# Nanobody variants against an Oceanobacillus NADH dehydrogenase

The target is NADH dehydrogenase from Oceanobacillus.

Target sequence: MDSEMILKWMQERKSVRSFTEQEVDTRLIFKIIDHVRLAPSGFNAQPWRFVIVKDKNMIQKLYQYSGYQKQLNTASCVIVLYSDLLDVHGKVEDVLHPEMSPDKKRSDKKALLETLEVAPDVLQSQGYIALGYLLLALTAYSISSVPMLGFDLEKVKAMLKIKGSILSVVAAGYGVDEGHAHHRLALDEIARLYEREERSLL

Starting nanobody, numbered sequentially: QVQLQESGGGLVQPGGSLRLSCAASGSLYSFSGFGWYRQAPGKQRELVAAINLDDDTNYADSVKGRFTISRDNAKNTVYLQMNSLKPEDTAVYYCTAVDLTRRKSYWGQGTQVTVSS

Modelled complex:
Amino acid sequence: MDSEMILKWMQERKSVRSFTEQEVDTRLIFKIIDHVRLAPSGFNAQPWRFVIVKDKNMIQKLYQYSGYQKQLNTASCVIVLYSDLLDVHGKVEDVLHPEMSPDKKRSDKKALLETLEVAPDVLQSQGYIALGYLLLALTAYSISSVPMLGFDLEKVKAMLKIKGSILSVVAAGYGVDEGHAHHRLALDEIARLYEREERSLL
Amino acid sequence: QVQLQESGGGLVQPGGSLRLSCAASGSLYSFSGFGWYRQAPGKQRELVAAINLDDDTNYADSVKGRFTISRDNAKNTVYLQMNSLKPEDTAVYYCTAVDLTRRKSYWGQGTQVTVSS
């Protein structure tokens, strides 16, 4: 594995808001999602679900629900990522590794069900791991994108028959530009090495 | 609660002009997009003009060059200047807002525009 390649894609991924008329192949989108689904999640809950929207009339309604954000005028497709915890609940047996002992399966199932009840936001947030995978994978295939959440989300959910919580609406296509340069906090503002305080020995 | 109120509709001769206004009662955040829609009898509602949070505008082909959308954030108001009006522009015009902070949409009750000789 070439670590320089993944770091290059991290540098190249920028939000692009204008796309050419070239359509992204639907088979390529599903190939990408087939790998995105390998992302880790707490209890292997895999809460992420995807709706792929390519119909121009539906994208026009998404344009309306976004307050007319221009990236939706030229998007080849829109990928809607949501968490569906009701579906997670229905699939608790399906996510248990088949090589687990019966006692381990029972324990993990109980823990997942309890977490769904008392801390559902913890499981729901695991969907953002898949969002990170998706954005990088799109970049690796030279597909430009912009993740958004500024929508009338109840109307988006009703139109797409989504049960659960929308995490991101991703407009995608082949970009006409490279987007804006990154602006990020400096490394020393966001990361530190924990150094144990020296103790006097005597 | 945000409520939208349209005004400025009426009867006008072909070639004439009207300016529609849409005032928001209540607080809309500046992080909002606005649209004007119209619906003629027996037809589906269609987007006529839109302005987003970055002041990018979009127009239906049938009104491009004749209609101008604008907004005045200080007055919490959006406008539609309609010039060179045609009988085909006769419709009820609705304004809409999408508040991207609250993630909610709002619609006005509509104002009639009639273009007739």

All structures and outcomes here were computed rather than measured, and real binding may differ.

## 1. Asn52 to His, Val98 to Gln

These swaps gave a far looser predicted binder than the starting template, with no reliable pose. In CDR2, Asn52 had packed against target Tyr68 and hydrogen-bonded to its backbone, while CDR3's Val98 lay on target Gly67. Either larger side chain may have crowded that loop.

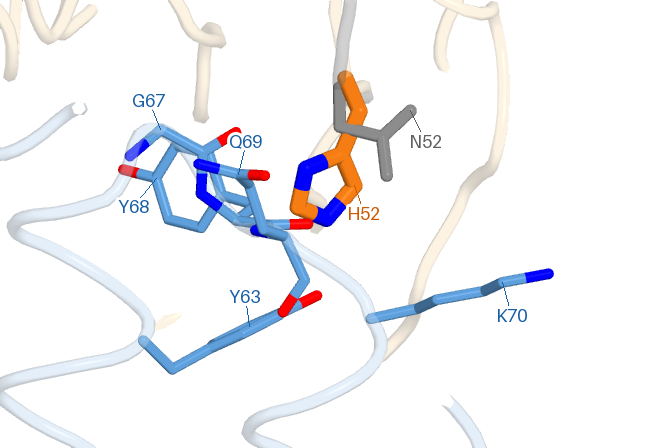
Asn52 to His on the earlier pose near target Tyr68, with the old side chain gray, the new orange and target residues blue. Throughout, dashed lines are the polar contacts of just the one model drawn; some don't hold up in repeat predictions, and the text doesn't count them.

## 2. Ala50 to Ser, Asn58 to Gly

With these CDR2 swaps, predicted binding went down. Ser50 still rested on target Tyr68, but Gly58 lacked asparagine's hydrogen bond to target Tyr63, and framework Tyr37 stopped packing against target Gln64. The missing bond was a plausible cause, though not isolated.

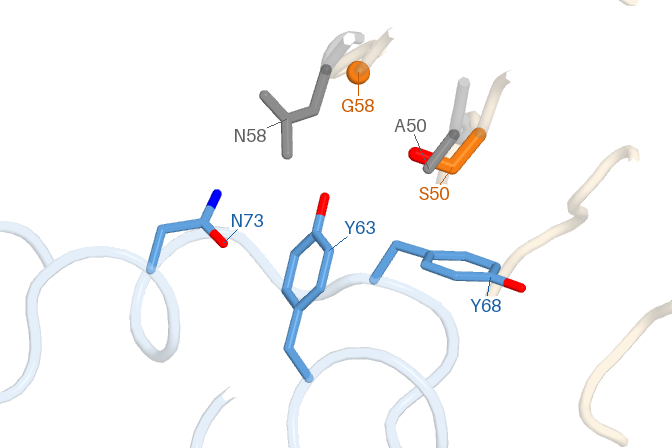
Ala50 to Ser and Asn58 to Gly with target Tyr63, Tyr68 and Asn73.

## 3. Gly33 to Leu, Arg103 to Leu

This variant was predicted to fall far behind the template and could not be placed confidently. CDR1's Gly33 had grazed target Gly67 and Tyr68, perhaps leaving no room for a side chain. CDR3's Arg103 had lain across target Leu149, Phe151 and Leu153, which leucine might not span.

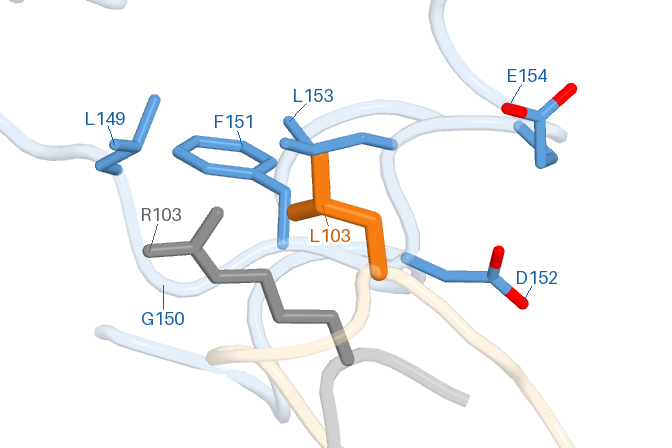
Arg103 to Leu on the earlier pose, beside target Leu149, Phe151 and Leu153.

## 4. Gly35 to Tyr, Ala50 to Ile

Once these swaps were made, the modelled binder held far more loosely, without a dependable pose. Gly35 had brushed target Tyr68 and Ala50 had packed against it. Added bulk probably filled the space that ring needed.

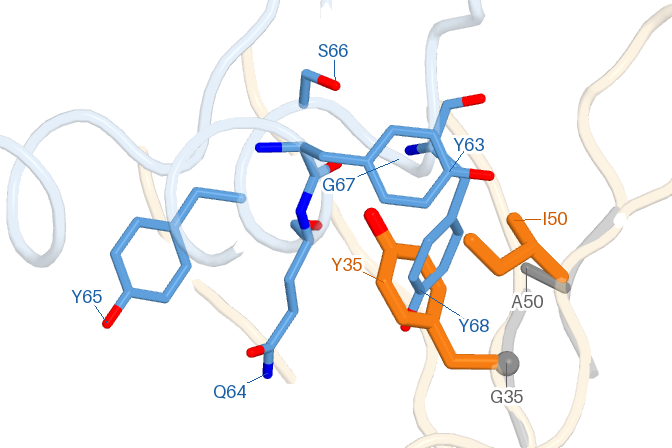
Gly35 to Tyr and Ala50 to Ile on the earlier pose, around target Tyr68.

## 5. Phe34 to Thr, Ser105 to Arg

The result was a much weaker predicted binder with no trustworthy placement. Ser105 in CDR3 had hydrogen-bonded to target Asp152 through both backbone and side chain, a close geometry that arginine may spoil despite its complementary charge. Phe34 hardly met target Tyr68, but may have supported the nanobody's core.

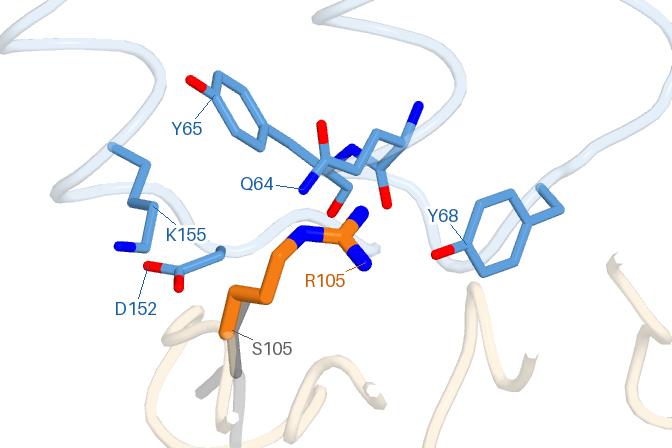
Ser105 to Arg on the earlier pose, near target Asp152 and Lys155.

## 6. Gly33 to Met, Asp56 to Glu

Predicted binding dropped steeply, and no convincing pose emerged. Asp56 had only skimmed target Lys70, and glutamate kept its charge. I suspected the methionine more, since it again added bulk beside target Gly67 and Tyr68.

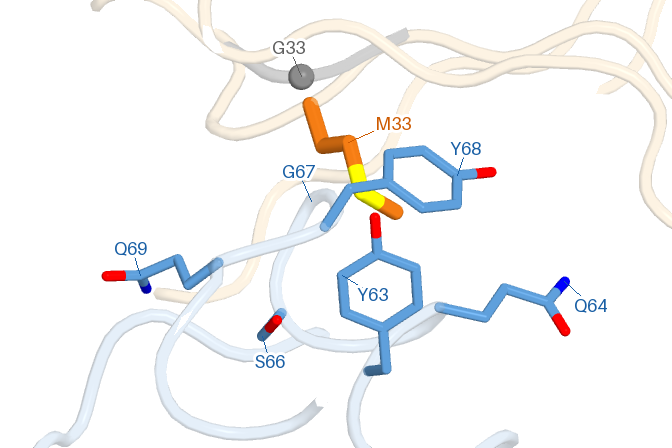
Gly33 to Met on the earlier pose, near target Gly67 and Tyr68.

## 7. Leu53 to Lys, Ser105 to Arg

This pair came out far behind the template in prediction, its placement uncertain. Leu53 had made no consistent contact, so suspicion fell again on disturbing Ser105's bonds to target Asp152, although the arginine was never tested alone.

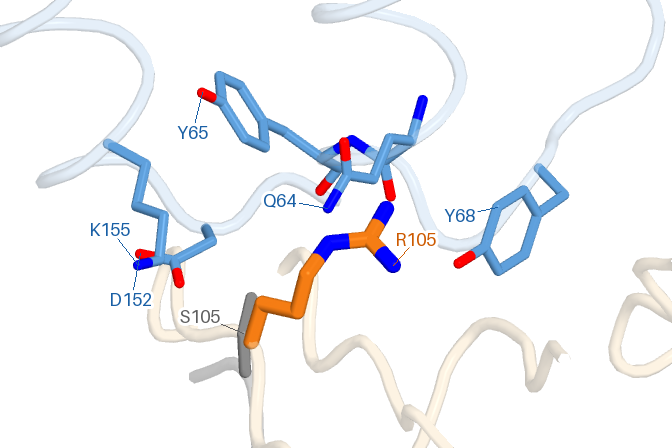
Ser105 to Arg on the earlier pose, with target Tyr65, Asp152 and Lys155.

## 8. Leu28 to Lys, Asp55 to Gly

With these swaps, the nanobody was expected to bind more tightly, and it became the template. Neither position touched the target steadily, before or after. Elsewhere, framework Leu47 moved from target Tyr68 to Tyr63, and Ser105 gained backbone and side-chain hydrogen bonds to target Lys155. The effect was presumably indirect.

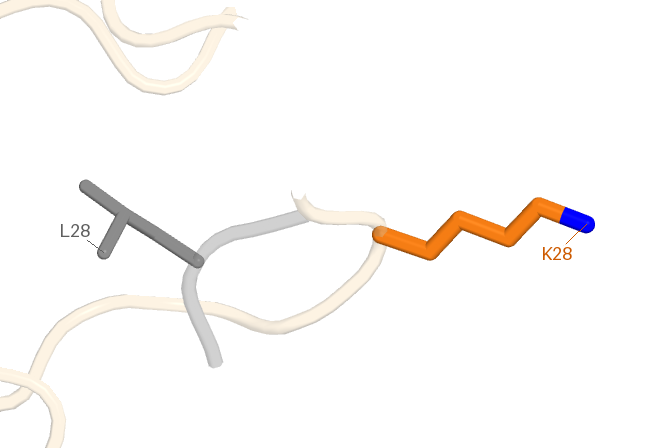
Leu28 to Lys, with the old binder laid onto the new pose and no target residue close enough to draw.

## 9. Thr96 to Phe, Arg102 to Glu

These CDR3 swaps made a tighter predicted binder, and both were kept. Thr96 had hydrogen-bonded to target Tyr68, whereas Phe96 packed against target Gln64, Tyr65 and Tyr68. Position 102 made no lasting contact either way, so the ring's broader packing seemed the likelier cause.

Binder Tyr37 also gained a hydrogen bond to target Gln64. Lost were Leu47's contact with target Tyr63, Trp107's with target Gln64, and Ser105's backbone bond to target Lys155.

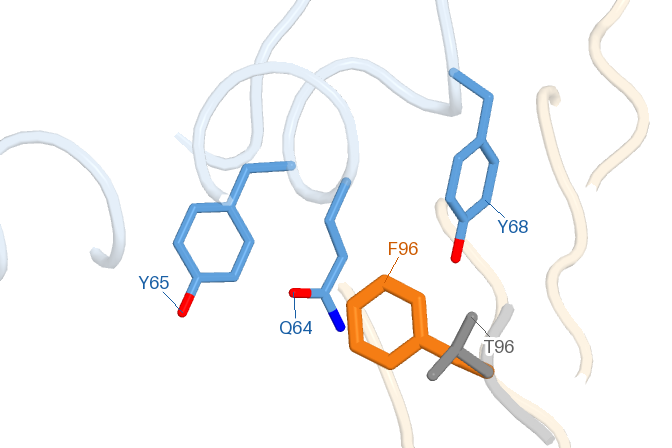
Thr96 to Phe among target Gln64, Tyr65 and Tyr68.

## 10. Phe96 to Trp, Leu100 to Ser

Here predicted binding fell sharply. Trp96 kept phenylalanine's partners and also reached target Lys155. CDR3's Leu100 had covered target Gly150 and Phe151, but serine touched only Gly150. Lost hydrophobic packing could explain the drop, though the larger ring may have contributed.

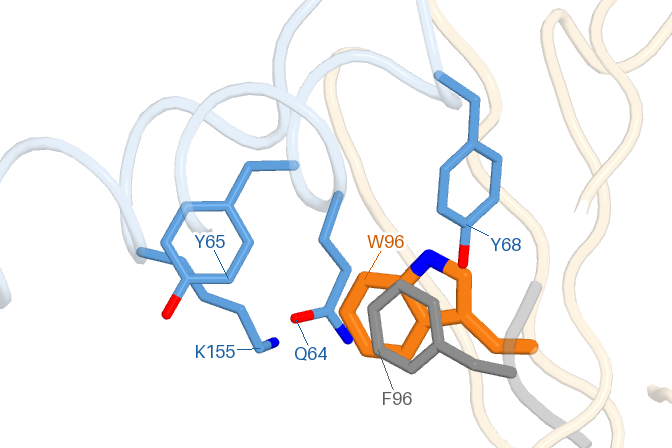
Phe96 to Trp with target Gln64, Tyr65, Tyr68 and Lys155.

## 11. Asp56 to Gly, Leu100 to Asp

This variant was computed to trail the template by far, with no credible pose. Asp56 gave up only a glancing contact with target Lys70. Asp100 replaced leucine's packing on target Gly150 and Phe151 with a charge, probably costly to bury near target Asp152.

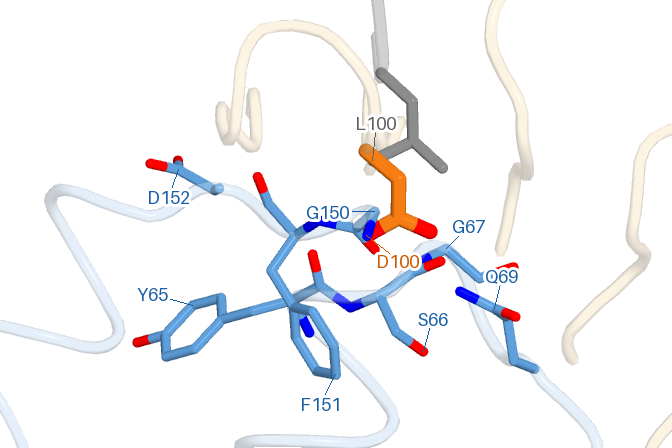
Leu100 to Asp on the earlier pose, near target Gly150, Phe151 and Asp152.

## 12. Phe31 to Met, Leu53 to Glu

After these swaps, the modelled nanobody bound more tightly, and it became the template. Neither CDR1 position 31 nor CDR2 position 53 engaged the target consistently in either form, so the contacts did not explain the gain.

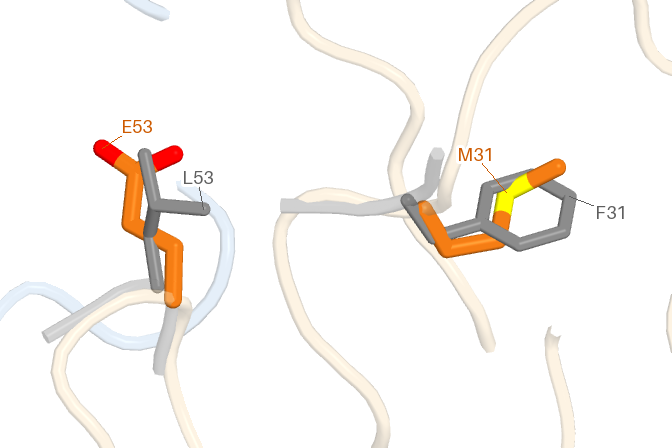
Phe31 to Met and Leu53 to Glu, with no target residue close enough to draw.

## 13. Gly33 to Val, Asn52 to Met

The resulting binder was predicted to be far looser and lacked a reliable pose. Valine put a branched side chain beside target Gly67 and Tyr68, while methionine could not reproduce asparagine's bond to the Tyr68 backbone. Either might have sufficed.

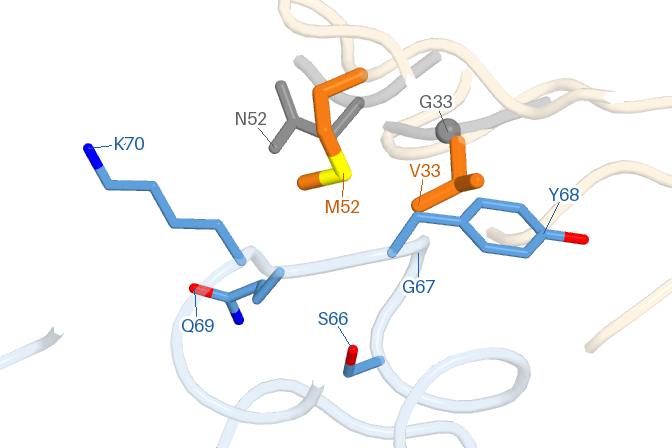
Gly33 to Val and Asn52 to Met on the earlier pose, near target Gly67 and Tyr68.

## 14. Phe96 to Leu, Leu100 to Phe

Predicted binding declined greatly, and the nanobody took a different pose. Phe96 had met target Gln64, Tyr65 and Tyr68, and Leu100 target Ser66, Gly150 and Phe151, but neither replacement held a stable contact. Shape apparently mattered beyond hydrophobicity.

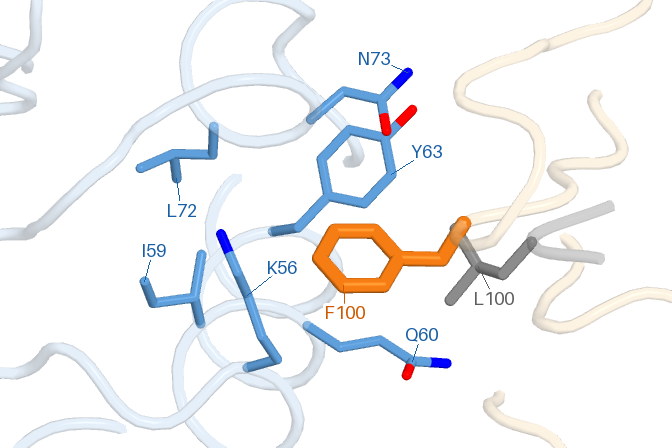
Leu100 to Phe, with the old binder laid onto the new pose, near target Ile59, Tyr63 and Leu72.

## 15. Tyr29 to Phe, Asn58 to Asp

This variant was predicted to come out about level with the template, which was retained. Position 29 remained without steady contacts. Asp58 preserved the hydrogen bond to target Tyr63 and added packing there, suggesting that either amide or carboxylate could serve.

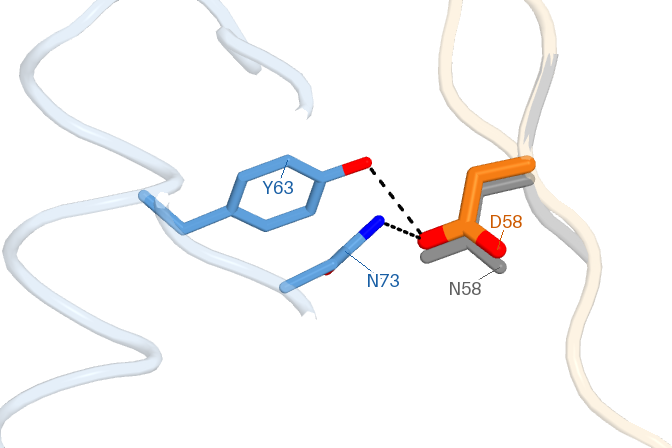
Asn58 to Asp with target Tyr63 and Asn73.

## The final design

Variant 12 was the best overall, with a confidently modelled interface and far better predicted binding than the start. It carried Leu28 to Lys, Phe31 to Met, Leu53 to Glu, Asp55 to Gly, Thr96 to Phe and Arg102 to Glu.

Final sequence: QVQLQESGGGLVQPGGSLRLSCAASGSKYSMSGFGWYRQAPGKQRELVAAINEDGDTNYADSVKGRFTISRDNAKNTVYLQMNSLKPEDTAVYYCFAVDLTERKSYWGQGTQVTVSS

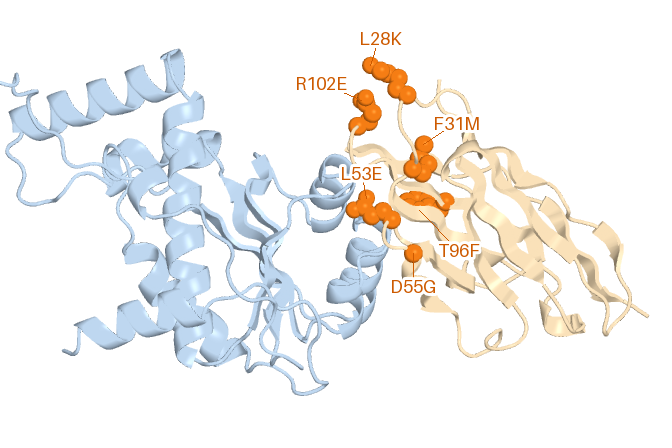
The final complex, with the target pale blue, the binder pale orange and side chains that differ from the start as orange spheres.

## What the target wants

Because swaps came in pairs, individual preferences are inferences. Around target Tyr63 to Tyr68, the predictions favor small binder residues at 33, 35 and 50, with Val98 over target Gly67. They favor Phe96 against target Gln64, Tyr65 and Tyr68, and hydrogen bonds from Tyr37 to target Gln64 and Tyr68, from Asn52 to the Tyr68 backbone, and from Asn58 or Asp58 to target Tyr63.

Along target Leu149 to Lys155, they favor Leu100 on Gly150 and Phe151, the long Arg103 on Leu149 and Leu153, and a compact Ser105 bonding to Asp152 and Lys155. Positions outside the interface left room for gains. The predictions argue against crowding target Gly67 and Tyr68, removing the hydrogen-bonding groups at binder 52 or 58, putting polar residues at 100, or placing arginine at 105.